Scientist: One tyrosine stands out, the only helix residue in a site otherwise made of strands and loops. It belongs to our target, endoribonuclease YbeY from Alteromonas mediterranea, and the binder is a nanobody.

The target sequence is: MTAIIDVQQAFEGEEVISIDIPSPAELELWANAVLKYEGLSDQEVTIRFTDEAESQSLNSEYRGKHKPTNVLSFPFEAPPGIEINLLGDLVICAPVISREAEEQDKQVSDHYAHMTVHGLLHLMGYDHIDDAEAEEMEGKEIDILAQLGIDNPYDADE

The starting nanobody is: QVQLVESGGGLVQPGGSLRLSCVDSRSILGRGIVNWYRQAPGKERELVAALLRSGSQSYADSVKGRFTISRDNAKNTVYLQMRDLKPEDTAVYYCNLNELPDGGEGPWGQGTQVTVSS

Co-folded model of the target and the binder:
Amino acid sequence: MTAIIDVQQAFEGEEVISIDIPSPAELELWANAVLKYEGLSDQEVTIRFTDEAESQSLNSEYRGKHKPTNVLSFPFEAPPGIEINLLGDLVICAPVISREAEEQDKQVSDHYAHMTVHGLLHLMGYDHIDDAEAEEMEGKEIDILAQLGIDNPYDADE
Amino acid sequence: QVQLVESGGGLVQPGGSLRLSCVDSRSILGRGIVNWYRQAPGKERELVAALLRSGSQSYADSVKGRFTISRDNAKNTVYLQMRDLKPEDTAVYYCNLNELPDGGEGPWGQGTQVTVSS
Repeated sequence: MTAIIDVQQAFEGEEVISIDIPSPAELELWANAVLKYEGLSDQEVTIRFTDEAESQSLNSEYRGKHKPTNVLSFPFEAPPGIEINLLGDLVICAPVISREAEEQDKQVSDHYAHMTVHGLLHLMGYDHIDDAEAEEMEGKEIDILAQLGIDNPYDADE
Repeated sequence: QVQLVESGGGLVQPGGSLRLSCVDSRSILGRGIVNWYRQAPGKERELVAALLRSGSQSYADSVKGRFTISRDNAKNTVYLQMRDLKPEDTAVYYCNLNELPDGGEGPWGQGTQVTVSS
């Protein structure tokens, strides 16, 4: 299973220098785990790491919510008659991920892994609108993260 | 302004070849997915070839094996090499760029006419 990841960093100014994001090797490892689990190969995805301003702008434009968010998923759908091995685009707000990891007492790398896996499953058409969909999608996330050595993110610490 | 300029079309006999060019005045072709579309009279515009950011190529079934998309970054140019042309390939050909985060199409150029006729 071979994931092809186009990694983009869209931070402005001097703040870009100190932002800690996953390495390309980590992103490849996580994406390949998802592809293997889903029985896919040779898929391309763009993962864009950005700041709160861009995240808020996109979240407002596409979801009508006037705040930044951790990950936005933009699925790609090829027209009929042509096969394009492109999942779409993920836009990940690095400051939100870092803040959530601190608030939830998680390792930042584990939280990035979870959000990346979550976003990739959304690009593949999974959703969590009702309880059955949520159980299916969350179950896949748990299984994939376990293969990566990451604890179940949905366990209450109680 | 961003302009993608198509050229290289013309009148050609069935079985002939043409190479279309798509030139980018702002050097943005390396940043996104470059597509070649065509639109025959009275028909909807259809995607015939795509060049992904990785360099991977995709082709519509109707042109697979006959058309080749390629990029020359030094010239900020994407090419569509068309071989074994058929009358049903007659159309105006357009190049277009998909960029993040819109995932949508950029502006359309004027296109270049390809006419395959005996």

Colleague: That is target Y62, numbering sequentially along each chain, the nanobody included. All structures and binding outcomes here are computed, and none is measured. Each trial makes swaps in the parent, the best nanobody so far.

Scientist: In which direction does L52I+R53K, in CDR2, push predicted binding?

Colleague: Sharply downward. The parent's L52 rests against target E44 and I84, while its R53 forms a salt bridge with target D6 and a hydrogen bond with T46. The variant has no reliable pose, so I cannot say which swap is responsible.

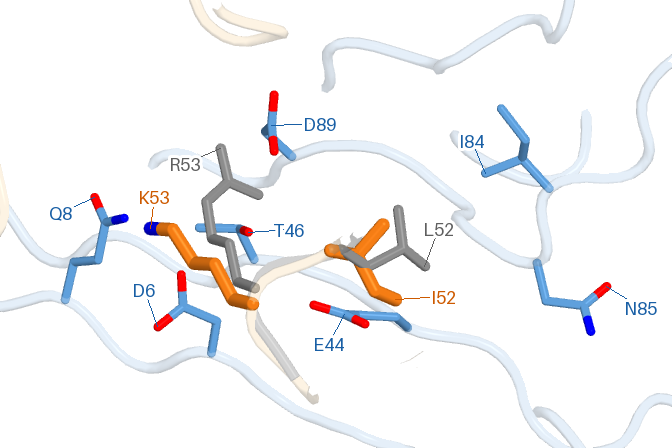
L52I+R53K on the parent's pose near target D6, E44, T46 and I84, with old side chains gray, new ones orange and target residues blue. Each close-up shows one of several predicted models, with close polar atoms joined by dashes; the text counts only contacts that most of the models share.

Scientist: Is complex formation favoured or disfavoured by I33Y, in CDR1?

Colleague: Neither, in the prediction. Tyrosine keeps isoleucine's contact with target L86, reaches F76 and hydrogen-bonds to D89. However, binder L100 leaves target T46 and binder P101 leaves target L58, perhaps cancelling the gain. The parent stays.

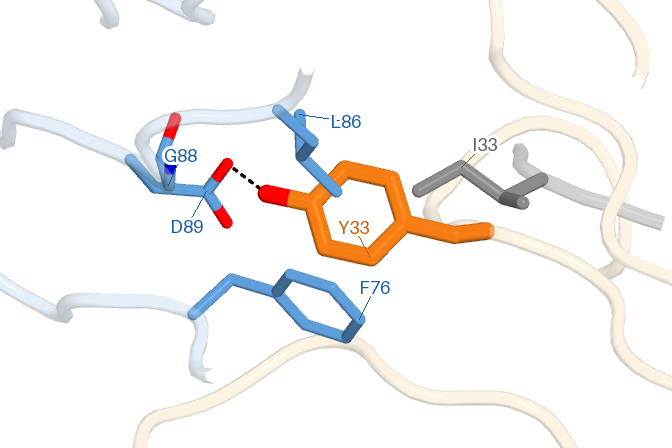
I33Y beside target F76, L86 and D89.

Scientist: Up, down or flat for L52K+D102V?

Colleague: Far down, as modelled, with no dependable pose. Lysine puts a charge where leucine meets target I84, and valine in CDR3 cannot make aspartate's hydrogen bond to target Y62. Either could matter.

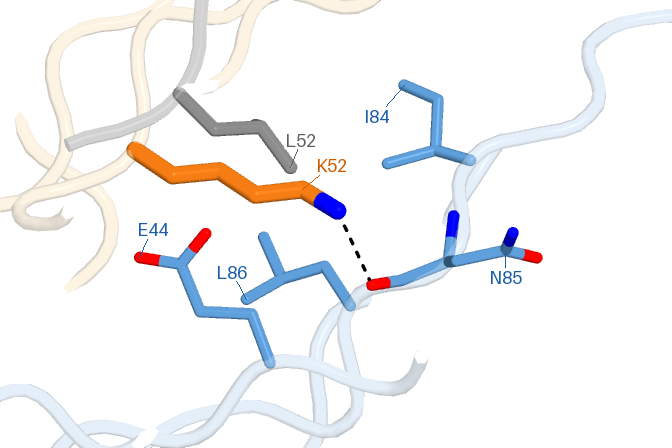
L52K near target E44, I84 and L86.

Scientist: How does L100F, in CDR3, alter recognition of the target?

Colleague: Predicted recognition improves, and this becomes the parent. Leucine lies against the target's strands at T46, R48 and D89. Phenylalanine keeps R48 and D89 but trades T46 for V91, while binder P101 loses target L58. Reaching the nonpolar valine plausibly helps.

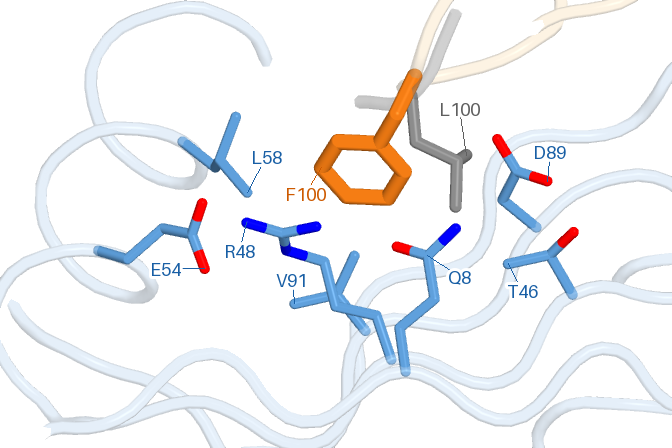
L100F among target T46, R48, D89 and V91.

Scientist: Which way does S54A+G103L push binding?

Colleague: Nowhere much, by the prediction, so the parent stays. In CDR2, alanine gives up serine's contact with target I4 and its side-chain hydrogen bond to E44, but keeps the backbone bond and nestles against E44. In CDR3, leucine reaches target F76, G88 and D89, where glycine has no lasting contact.

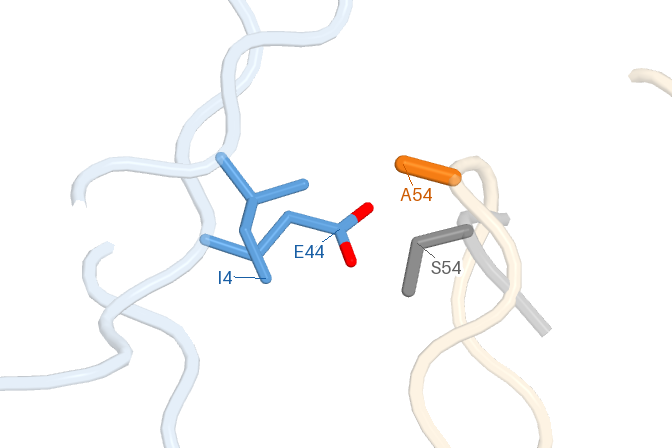
S54A beside target I4 and E44.

Scientist: Does S54N favour or disfavour the complex?

Colleague: The complex is predicted to be disfavoured. Asparagine still touches target I4, but its backbone and side chain both fail to bond to E44, and binder L52 slips from target E44 to N85. Since alanine preserves the backbone bond, I infer that this position needs a small residue.

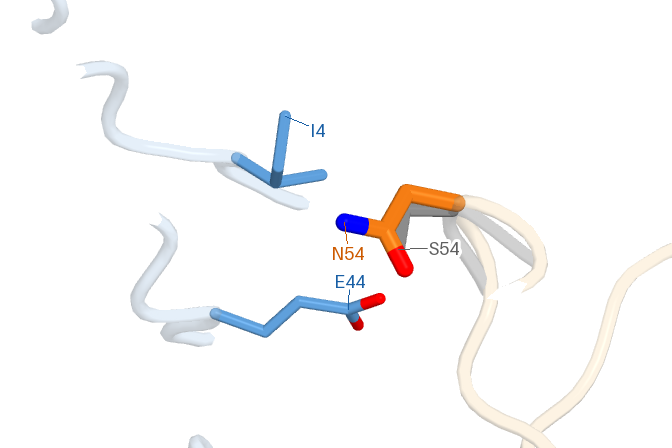
S54N beside target I4 and E44.

Scientist: Is R53S+D102S up, down or flat?

Colleague: Flat, as computed, and neither swap is kept. S53 still touches target D6 but lacks arginine's hydrogen bond to T46 and its salt bridge, which in this parent goes to D89. Binder D102 now has no steady partner, whereas S102 meets target G88 and bonds to D89 through backbone and side chain. A loss and a gain may be balancing.

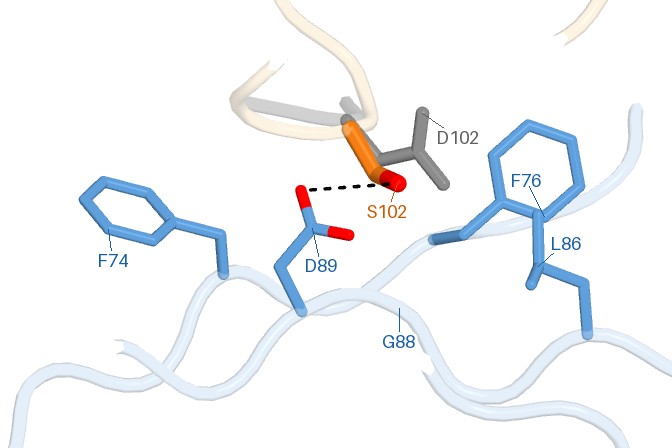
D102S near target G88 and D89.

Scientist: What does Y59R, in CDR2, do to recognition?

Colleague: Predicted recognition is essentially unchanged, and the parent stays. Tyrosine only grazes target G81 and I82, and arginine only grazes I82, so this position seems peripheral.

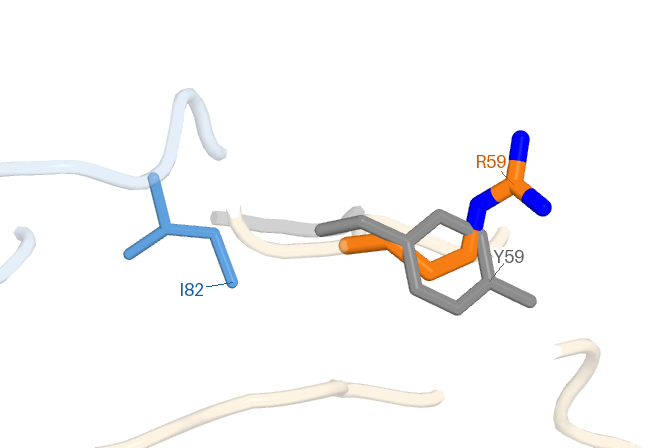
Y59R beside target I82.

Scientist: Where does G32S+S58A+F100P send binding?

Colleague: Predicted binding stays put, as does the parent. Position 32, in CDR1, makes no regular contact either way. In CDR2, A58 keeps serine's packing against target I82 and I84, without its hydrogen bond to the backbone of E83. P100 keeps target D89 and trades R48 and V91 for T46, while binder P101 regains target L58.

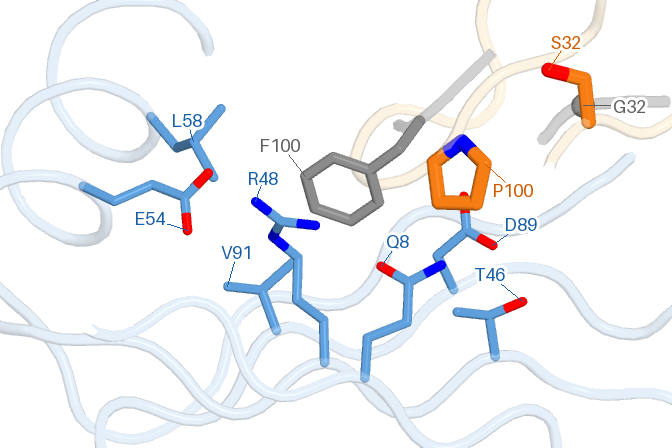
G32S+F100P, shown with target T46, R48, D89 and V91.

Scientist: Is complex formation favoured or disfavoured by S58L+P101N?

Colleague: Strongly disfavoured in the model. The new leucine retains target I82 but loses I84 and E83. Asparagine leaves proline's aromatic partners, target Y62 and F74, for P75 and F76. The pose shifts, breaking framework D61's backbone bond to target G81 and bringing binder R31 near the like-charged target R48. Added bulk or lost proline rigidity could be the cause.

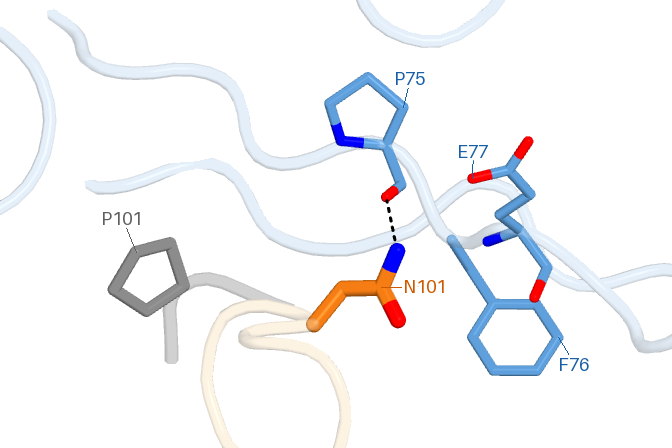
P101N near target P75, F76 and E77.

Scientist: Up, down or flat for F100D?

Colleague: Steeply down, in the prediction, and no credible pose emerges. Phenylalanine covers target R48, D89 and V91. Aspartate might pair with the arginine, but it would also sit beside another carboxylate and a nonpolar valine, which probably costs more.

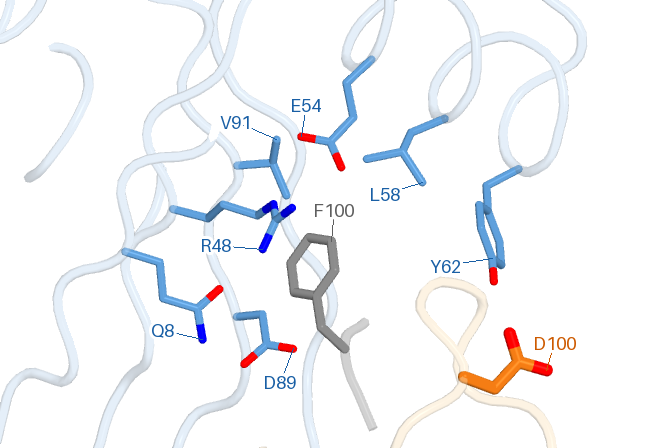
F100D on the parent's pose, near target R48, D89 and V91.

Scientist: How does S54A+D102S+G103L alter recognition?

Colleague: Modelled recognition improves, giving a new parent. A54 keeps the backbone bond to target E44, and binder S56 gains a hydrogen bond there. S102 bonds to target D89 through backbone and side chain, and L103 now lies against target Y62 and F74. Because S54A+G103L alone is flat, D102S makes the difference in this combination, probably by replacing an acid with a hydrogen-bond donor near D89.

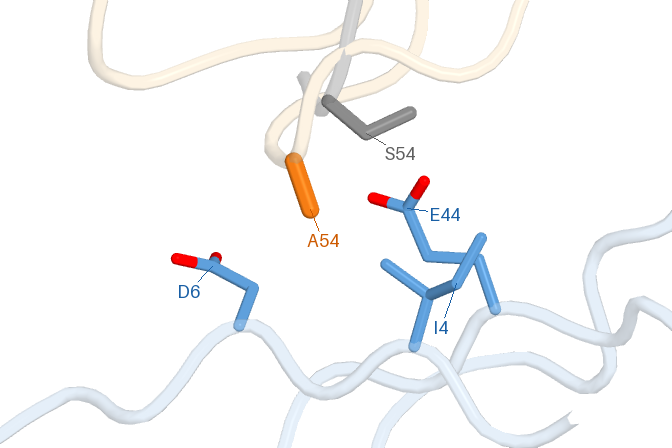
S54A near target I4, D6 and E44.

Scientist: In which direction does S56T+S102T push binding?

Colleague: Neither way, as computed, so the serines stay. Threonine preserves the hydroxyl, and with it the bonding from binder position 56 to target E44 and from 102 to target D89. T102 also touches target F76, without evident benefit.

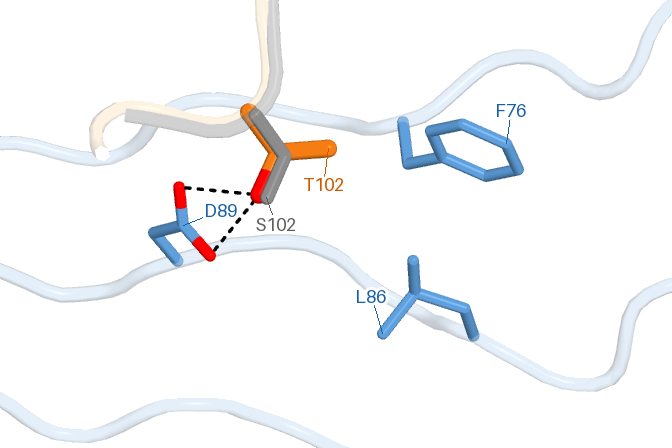
S102T near target F76, L86 and D89.

Scientist: Does G55Y, in CDR2, favour or disfavour the complex?

Colleague: It disfavours the predicted complex. Glycine brushes target E44, while tyrosine finds no steady partner. Binder A54's packing and S56's hydrogen bond with E44 disappear, as does binder P101's contact with target F74. A54 gains target I4 and R53 a salt bridge to target D6, apparently too little compensation. The loop may need glycine's flexibility.

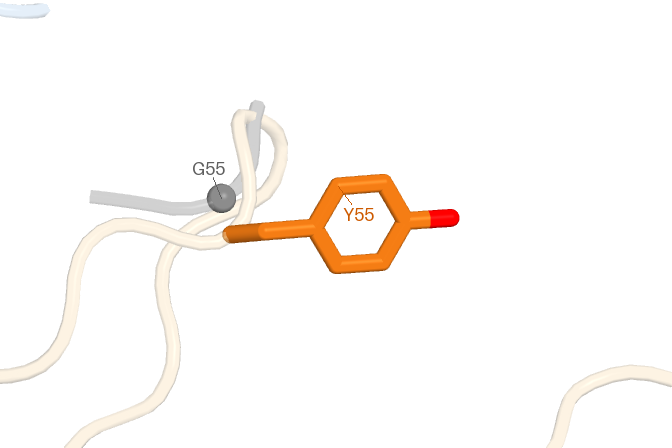
G55Y, with no target residue close enough to be drawn.

Scientist: Is P101V+S102A up, down or flat?

Colleague: Down, by the prediction. Valine leaves target Y62 and F74 for L86 and a backbone bond to D89. Alanine packs against target F74 and D89 and keeps its backbone bond, but has no hydroxyl to offer. Binder R53's salt bridge moves from target D89 to D6, and CDR2 loses contacts with E44. The swaps' separate effects are unknown.

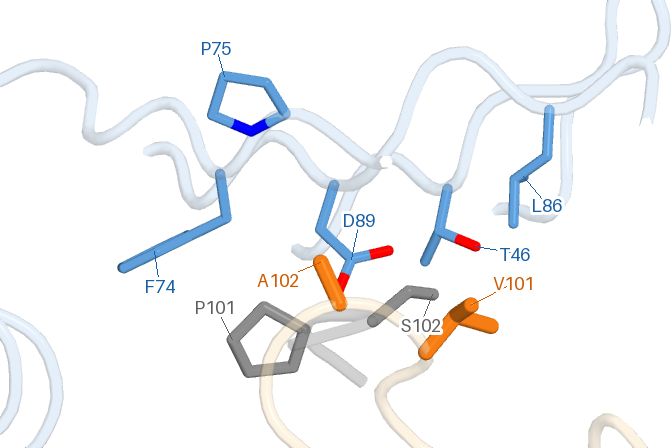
P101V+S102A near target F74, L86 and D89.

Scientist: What happens to recognition with S58A+L103F?

Colleague: It is predicted to improve, and both swaps enter the parent. A58 stays against target I82 and I84 while giving up the bond to E83. F103 meets the same target Y62 and F74 as leucine. An aromatic ring may fit those rings better, or alanine may suit the isoleucines, but the contacts do not settle it.

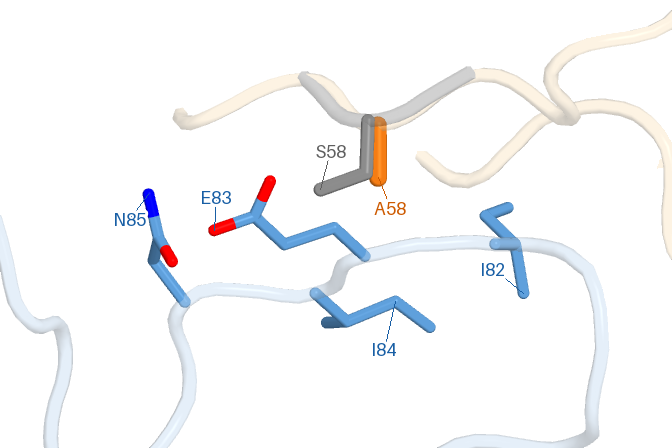
S58A beside target I82, E83 and I84.

Scientist: Which way does S56G+F100L push binding?

Colleague: Upward, as modelled, so this becomes the parent. G56 loses serine's hydrogen bond and only skims target E44. L100 holds target R48, D89 and V91 just as phenylalanine does. The contacts do not explain the gain, but in this setting leucine reaches V91 too.

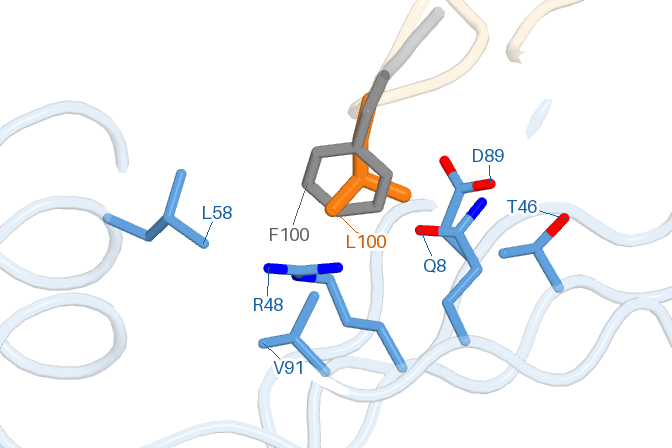
F100L among target R48, D89 and V91.

Scientist: Which design comes out best overall?

Colleague: That last one, which carries S54A+S56G+S58A+D102S+G103F relative to the start. Its predicted binding is far better, and its interface is modelled with confidence.

Its sequence is: QVQLVESGGGLVQPGGSLRLSCVDSRSILGRGIVNWYRQAPGKERELVAALLRAGGQAYADSVKGRFTISRDNAKNTVYLQMRDLKPEDTAVYYCNLNELPSFGEGPWGQGTQVTVSS

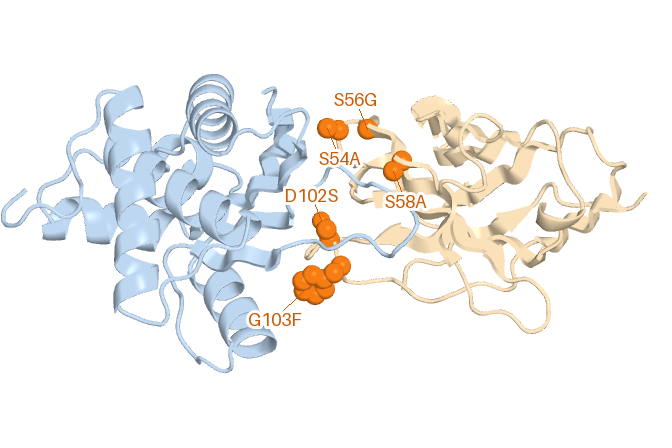
The final complex, with the target pale blue, the binder pale orange and side chains that differ from the start as orange spheres.

Scientist: So what does this target want from a binder?

Colleague: In CDR3, the predictions favour leucine or phenylalanine at 100, over target R48, D89 and V91. They favour a small hydroxyl residue at 102, serine or threonine, bonding to target D89. On either side of it, P101 and a large nonpolar residue at 103, phenylalanine in the best design, cover target Y62 and F74.

In CDR2, the best model has L52 against target E44, I84 and L86, and R53 pairing with target D6 and D89. Small residues suit 54 to 56, with the backbone of 54 bonding to target E44, and a small residue at 58 fits against target I82 and I84. From the framework, L47 rests on target P79 and I82, and D61 bonds to target G81, backbone to backbone.

The predictions argue against aspartate at 100, asparagine at 54 and tyrosine at 55. Replacing L52 or P101, or putting leucine at 58, also looks risky, though those swaps appear only alongside others.